Variants of a nanobody against a bacterial DUF2442 domain-containing protein

Target, the DUF2442 domain-containing protein: MTSLAPDTDIRVLAVSVDESRLSVDLMDGRSISVPLAWYPRLANATPEERAHWEVAGGGYGIHWPDIDEDLSTEGLLRGARAPQPHTPAEQPA

Starting nanobody: EVQLVESGGGVVQPGGSLRLSCAASGFTFRILLMSWYRQAAGIERELIASINLNGRTSYVDSVKGRFTISRDNSENTMYLQMNSLRAEDTGLYYCAAVIRLDERYGRARQYWGQGTLVTVSS

The predicted pose of the binder on its target:
Amino acid sequence: MTSLAPDTDIRVLAVSVDESRLSVDLMDGRSISVPLAWYPRLANATPEERAHWEVAGGGYGIHWPDIDEDLSTEGLLRGARAPQPHTPAEQPA
Amino acid sequence: EVQLVESGGGVVQPGGSLRLSCAASGFTFRILLMSWYRQAAGIERELIASINLNGRTSYVDSVKGRFTISRDNSENTMYLQMNSLRAEDTGLYYCAAVIRLDERYGRARQYWGQGTLVTVSS
């Protein structure tokens, strides 16, 4: 049985973004999958912008240079998300 | 504005020791990771040691057993104790920190210091 605390490693191994989900694999074998809608900059981005990501912060962050988004694996693990929008954009007539 | 200020670099003989310090200021939210990077002439900057907010450390093989990273939680200051220094350790040493940008969104960004020079010469 492996000790849990010394074996955790929340550095990013891999990132995948599709139309509905952000998925992140961690170095310690865990995977996190969250709704893309949690992160409006990603949700409003083009597929090319979403795909253009970089590992940042020695693996503790993910950077999307085209949309200036920076998410942390710490935030992903605690379920952090953008505040829920509750005021819709002005509707065109 | 976030600032990372390194100190402690200098000239030392092979086998000697130096202690580097990095003081972080100008941030609102928690520091998630502090790291030391090294850049020798003609080589890309390489990560050599890191410490996360839980005190967990990581080292590249070339410095394991010789370098020790530590953190003063009350001062947001990180240290790198470098023992048994070799000529190959000569380079510009950068402090870096991954700092949370907000409380709830989960954004974080890496910031860099300006570097402190370490020269190991016989």

All structures and binding outcomes described here are computed, not measured.

Trial 1. How does L32Y/R104E/G106Y compare with the starting nanobody?

Prediction: It is a poorer predicted binder, so the start remains the incumbent, the best design so far. In the start, binder Leu32 rests against target Glu74, while binder Arg104 and Gly106 form backbone hydrogen bonds with target Arg81 and Ser72, respectively. The variant cannot be placed reliably. A tyrosine ring may not fit where glycine brings the two backbones together.

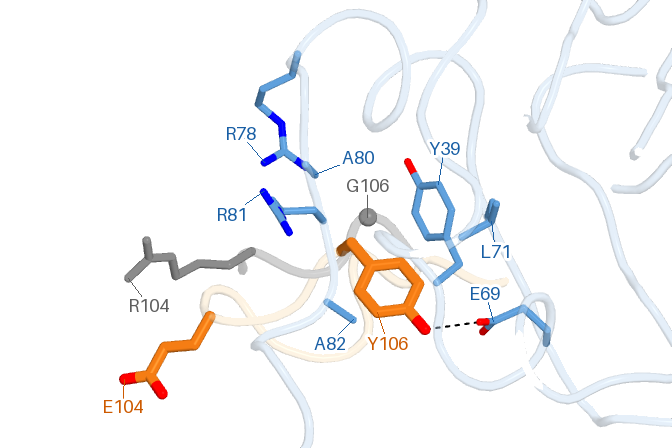
G106Y and R104E near target Tyr39, Leu71 and Arg81, with old side chains gray, new ones orange and target residues blue. Throughout, dashed lines are the polar contacts of just the one model drawn; the discussion ignores those that don't recur across predictions.

Trial 2. What does Y105I/A108V do?

Prediction: It underperforms in silico. Binder Tyr105 nestles among target Tyr39, Glu69, Leu71 and Ala82 and hydrogen-bonds to Glu69, while binder Ala108 pairs backbones with target Asp70. The new contacts are uncertain, but isoleucine lacks both the ring and the hydroxyl, and valine may crowd the backbone pairing.

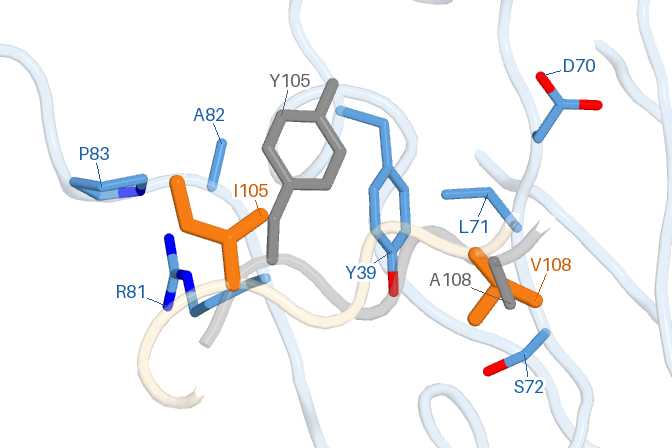
Y105I/A108V laid onto the incumbent's pose, near target Tyr39, Asp70 and Leu71.

Trial 3. How does N54D/R104D fare?

Prediction: It is predicted to bind more tightly and becomes the incumbent. Binder position 54 has no steady target contact before or after, and Asp104 keeps the backbone bond to target Arg81. The contacts do not explain the gain, though an acid might suit the neighborhood of target Arg78 and Arg81.

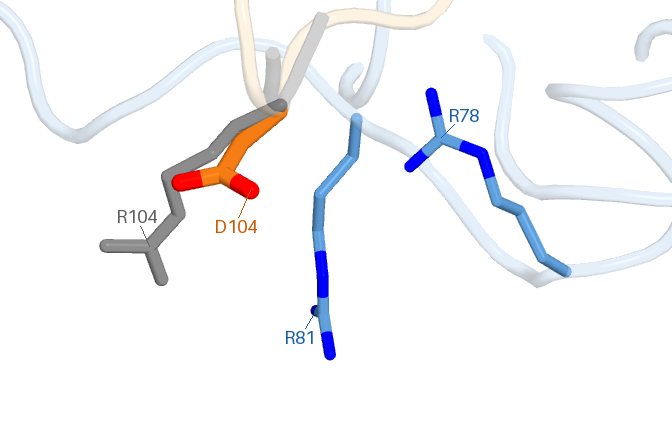
R104D beside target Arg78 and Arg81.

Trial 4. What follows from D104E/G106S/A108G?

Prediction: A large predicted loss. In the incumbent, these three positions bond through their backbones to target Arg81, Ser72 and Asp70, respectively. The variant has no dependable pose. Serine may crowd position 106, and glycine at 108 may loosen the binder's CDR3 loop.

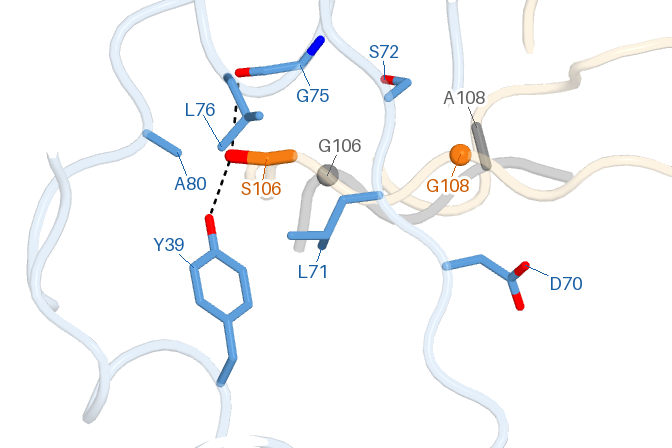
G106S and A108G near target Asp70, Leu71 and Ser72.

Trial 5. What is the effect of R100N/Y105G?

Prediction: The pair is predicted to be deleterious. Binder Arg100 forms a salt bridge with target Glu74, whereas Asn100 finds no steady partner. Binder Gly105 gives up the tyrosine's packing and hydrogen bond, gaining a backbone bond to target Arg78. The pose shifts, and binder Asp104 loses its bond to target Arg81, which suggests that the ring helps seat the loop.

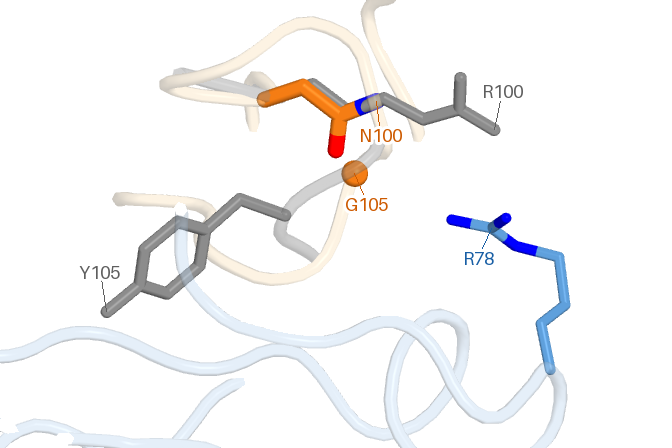
R100N/Y105G near target Arg78, with the old binder laid onto the new pose.

Trial 6. How does R100F/Y105F/R109Q perform?

Prediction: It is predicted to bind far more weakly, and its placement is unclear. The mutations remove the charges that pair binder Arg100 with target Glu74 and binder Arg109 with target Asp68 and Asp70. Binder Phe105 keeps a ring but lacks the hydroxyl that bonds to target Glu69. Any of these losses could matter.

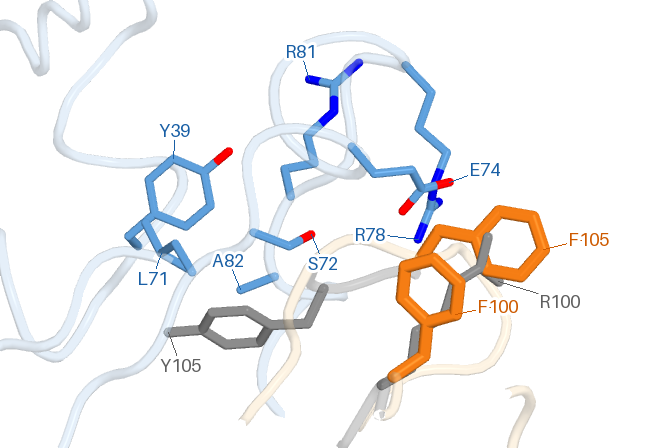
Y105F and R100F laid onto the incumbent's pose, near target Tyr39, Leu71 and Glu74.

Trial 7. What happens with L33I/G106A/R109L?

Prediction: It underperforms heavily in silico. Binder Leu33 lies against target Tyr60 in the incumbent, but the variant's contacts cannot be trusted. Leucine cannot replace the salt bridges of binder Arg109, and even a methyl group at 106 may disturb the backbone bonds to target Ser72.

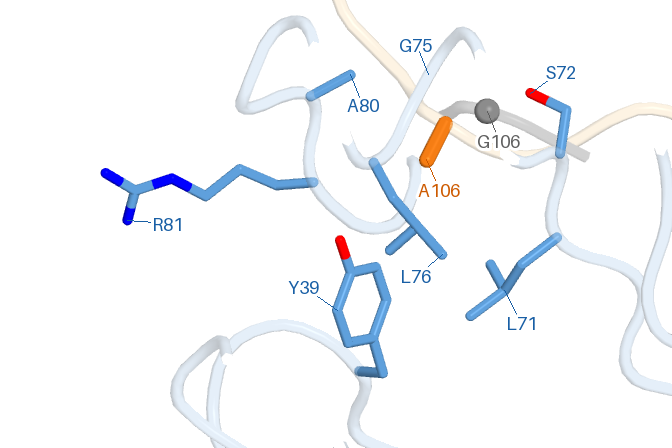
G106A among target Tyr39, Leu71, Ser72 and Gly75.

Trial 8. Where does L33F/Y105Q/G106I stand?

Prediction: It is a much poorer predicted binder, with no convincing placement. Glutamine removes the aromatic surface that binder Tyr105 offers target Tyr39, Leu71 and Pro83. Isoleucine adds bulk beside target Ser72, as does phenylalanine beside target Tyr60. Their effects cannot be separated.

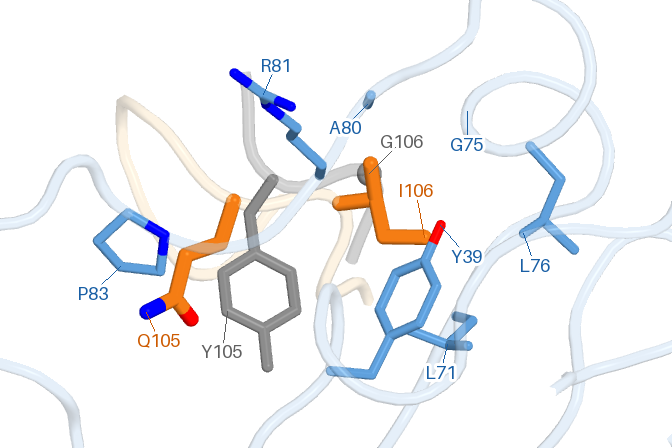
G106I and Y105Q near target Tyr39, Leu71 and Pro83.

Trial 9. What comes of L33N/R56N/Y105E?

Prediction: A predicted loss. The mutations replace binder Leu33, which contacts target Tyr60, and binder Arg56, which hydrogen-bonds to target Ala5 and Thr8. The new pose is unresolved, but glutamate in place of binder Tyr105 could be repelled by target Glu69.

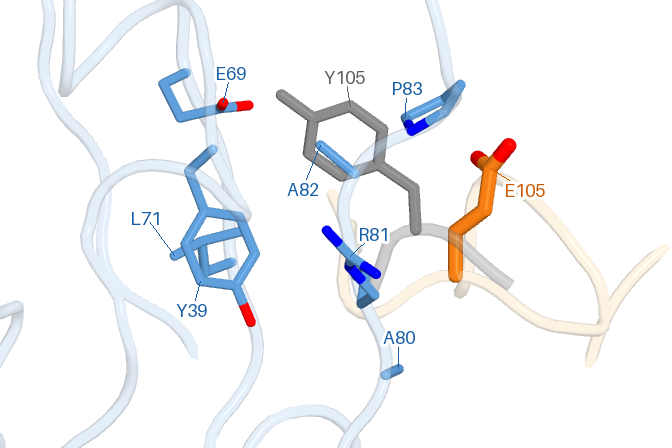
Y105E near target Tyr39, Glu69 and Leu71.

Trial 10. What does L33S/R100L do?

Prediction: It outperforms the incumbent in silico, and both mutations carry forward. Binder Ser33 keeps the contact with target Tyr60 and adds a hydrogen bond to the backbone of target Gly57. Binder Leu100 only grazes target Ser72, Glu74 and Arg78, shedding both arginine's salt bridge to Glu74 and its closeness to the like-charged Arg78. Binder Arg30 takes over both interactions, which may make the charge at 100 dispensable.

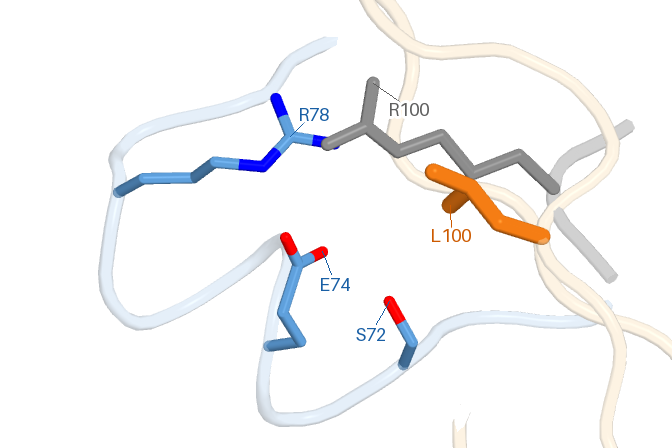
R100L beside target Ser72, Glu74 and Arg78.

Trial 11. How does S35T/R107H fare?

Prediction: It is predicted to be strongly deleterious. Binder Ser35 just brushes target Gly57 and Gly58, and binder Arg107 leans on target Asp70. No reliable complex emerges. Histidine, shorter and mostly uncharged, may suit that acidic strand less well.

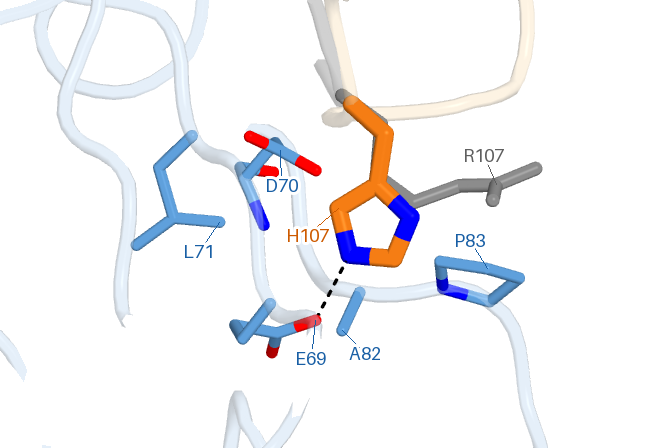
R107H near target Glu69, Asp70 and Leu71.

Trial 12. What is the result of S50R/Q110L?

Prediction: The predicted loss is large, and the pose is uncertain. Binder Gln110 touches target Ala56 and hydrogen-bonds to the backbone of target Gly57, a bond that leucine's side chain cannot make. Binder Ser50 has no steady target contact, but a long arginine there might crowd the interface.

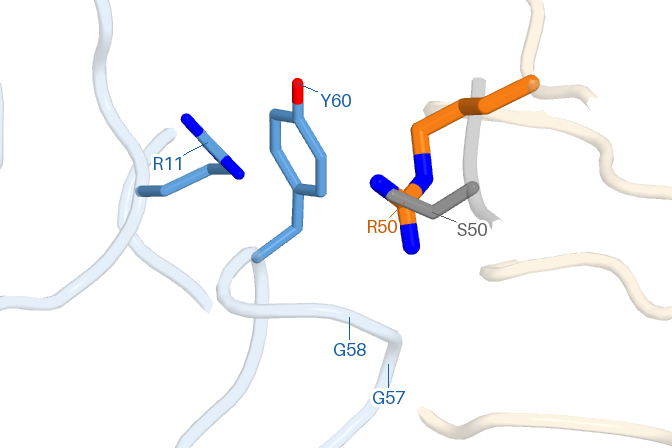
S50R near target Arg11, Gly57, Gly58 and Tyr60.

Trial 13. How does S33I/V98T/E103G compare?

Prediction: It is predicted to bind much more weakly. Binder Ile33 touches target Gly57 and Tyr60 without serine's hydrogen bond, and binder position 98 moves its contact from target Ala56 to Gly57. Binder Gly103 keeps the backbone bond to target Arg78 but loses glutamate's packing and salt bridge there. Binder Arg30 also parts from target Glu74, so lost charge pairing is a plausible cause.

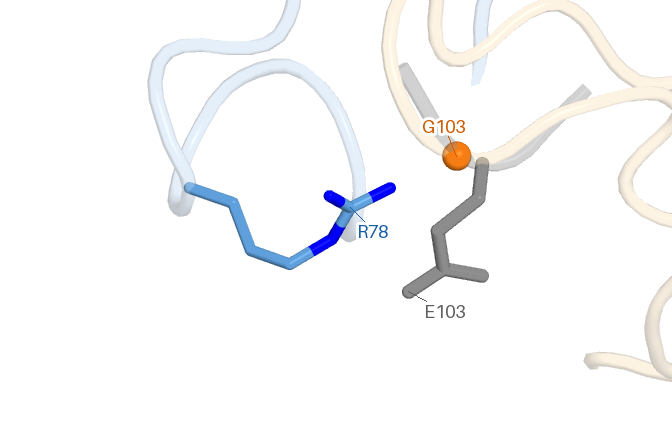
E103G beside target Arg78.

Trial 14. What happens with S33M/S35F/L100F?

Prediction: It underperforms by a wide margin in silico and cannot be positioned with confidence. Methionine lacks the hydroxyl of binder Ser33. Binder Ser35 and Leu100 only skim the target, near Gly58 and Glu74 respectively, and phenylalanine may be too bulky at either position.

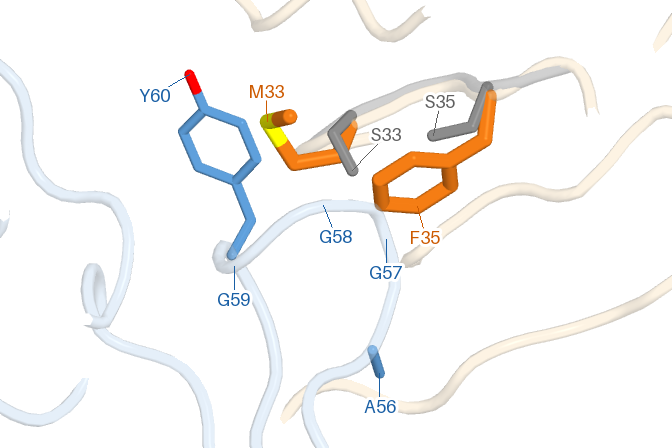
S33M and S35F laid onto the incumbent's pose, near target Gly57, Gly58 and Tyr60.

Trial 15. What follows from G106D/A108S/R109D?

Prediction: A far poorer predicted binder results. All three positions lie along the target strand from Asp68 to Ser72. Although the new contacts are unknown, binder Asp109 would probably repel target Asp68 and Asp70, which arginine attracts, and binder Asp106 adds a side chain where there may be no room.

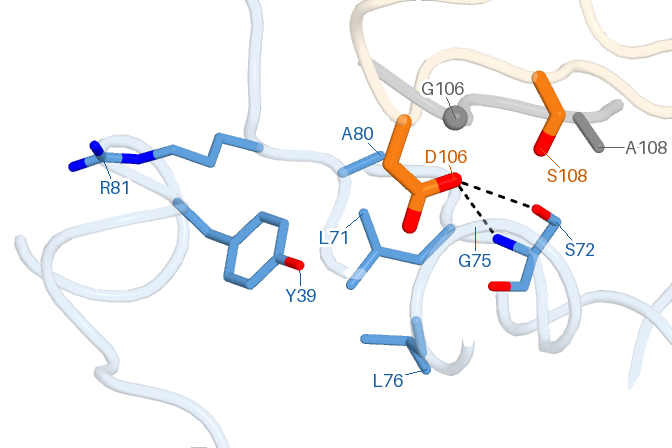
G106D and A108S near target Tyr39, Leu71 and Ser72.

Trial 16. How does F29Y/E103G/A108S perform?

Prediction: It brings a large predicted loss. Binder position 29 has no steady target contact either way. Binder Ser108 keeps alanine's contacts and adds hydrogen bonds to the backbone of target Leu71 and Ser72, while binder Gly103 again forfeits the salt bridge and packing with target Arg78. E103G is the likeliest cause, though it is not tested alone.

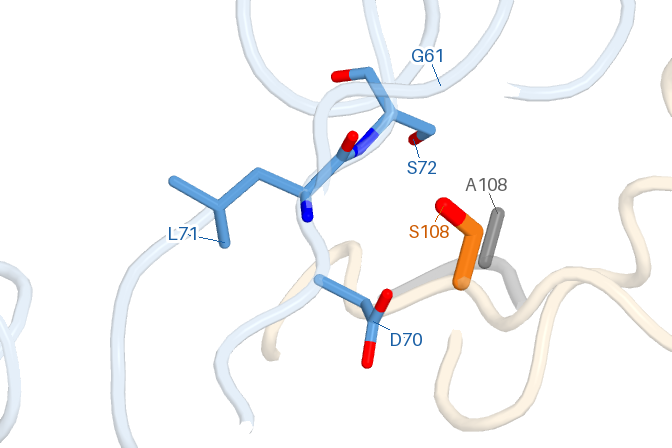
A108S beside target Asp70, Leu71 and Ser72.

Trial 17. What is the effect of N52E/D104K/R109N?

Prediction: The combination is predicted to be highly deleterious, leaving no trustworthy pose. It replaces binder Asn52, which touches and hydrogen-bonds to target Tyr60, and returns a positive charge to the vicinity of target Arg81. It also removes the charge that pairs binder Arg109 with target Asp68 and Asp70.

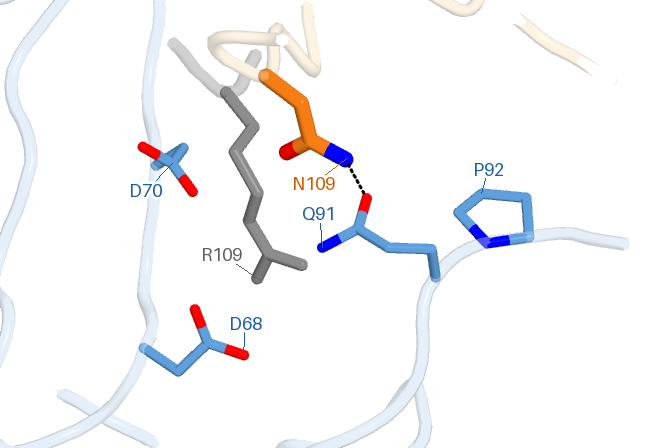
R109N near target Asp68 and Asp70.

Trial 18. Where does S33W/R56K/V98I stand?

Prediction: It is a better predicted binder and becomes the incumbent. Binder Trp33 trades serine's hydrogen bond for packing across target Gly57, Gly58 and Tyr60. Binder Ile98 meets target Gly57 and Tyr60, where valine meets Ala56. Binder Lys56 loses arginine's bond to target Thr8, and binder Ala108 loses its backbone bond to target Asp70. Glycines leave backbone exposed for a broad ring to cover, so better packing may outweigh the lost bonds.

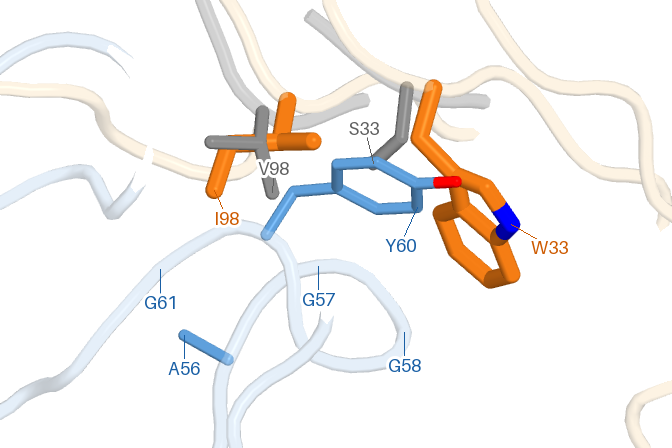
V98I and S33W against target Gly57, Gly58 and Tyr60.

The best design overall is that of trial 18, carrying L33W/N54D/R56K/V98I/R100L/R104D relative to the start. It is predicted to bind far more tightly than the start, with moderate confidence in the modelled interface.

Final nanobody: EVQLVESGGGVVQPGGSLRLSCAASGFTFRILWMSWYRQAAGIERELIASINLDGKTSYVDSVKGRFTISRDNSENTMYLQMNSLRAEDTGLYYCAAIILLDEDYGRARQYWGQGTLVTVSS

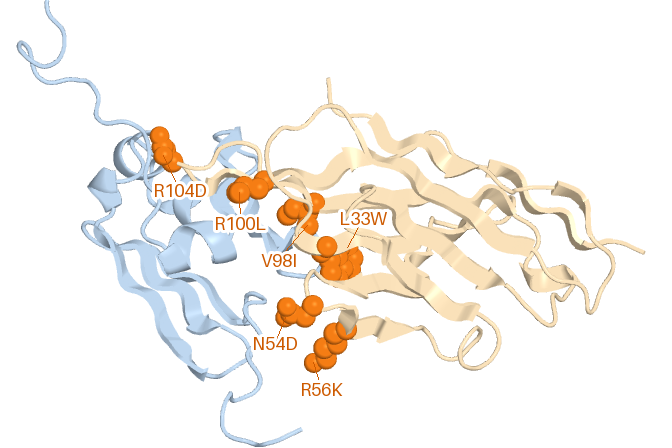
The final complex, with the target pale blue, the binder pale orange and side chains that differ from the start as orange spheres.

Against this target, the predictions favor a CDR3 that lies closely along the strand from Asp68 to Ser72. Binder Tyr105 supplies a ring for target Tyr39, Leu71, Ala82 and Pro83, and a hydroxyl for Glu69. Binder Gly106 lets the backbone approach target Ser72. Complementary charges flank them: binder Arg109 faces target Asp68 and Asp70, binder Glu103 faces target Arg78, and binder Arg30 faces target Glu74.

At the target's Gly57, Gly58 and Tyr60 patch, the favored binder combination is Trp33 and Ile98 for hydrophobic packing, with Asn52 and Gln110 for hydrogen bonds. Leucine at binder position 100 and aspartate at 104 also accompany predicted gains.

The predictions argue against any side chain at binder position 106, replacing Tyr105, or removing the charge of Glu103 or Arg109. Every variant that does so underperforms in silico, but mutations always come in groups, so each position's role remains an inference.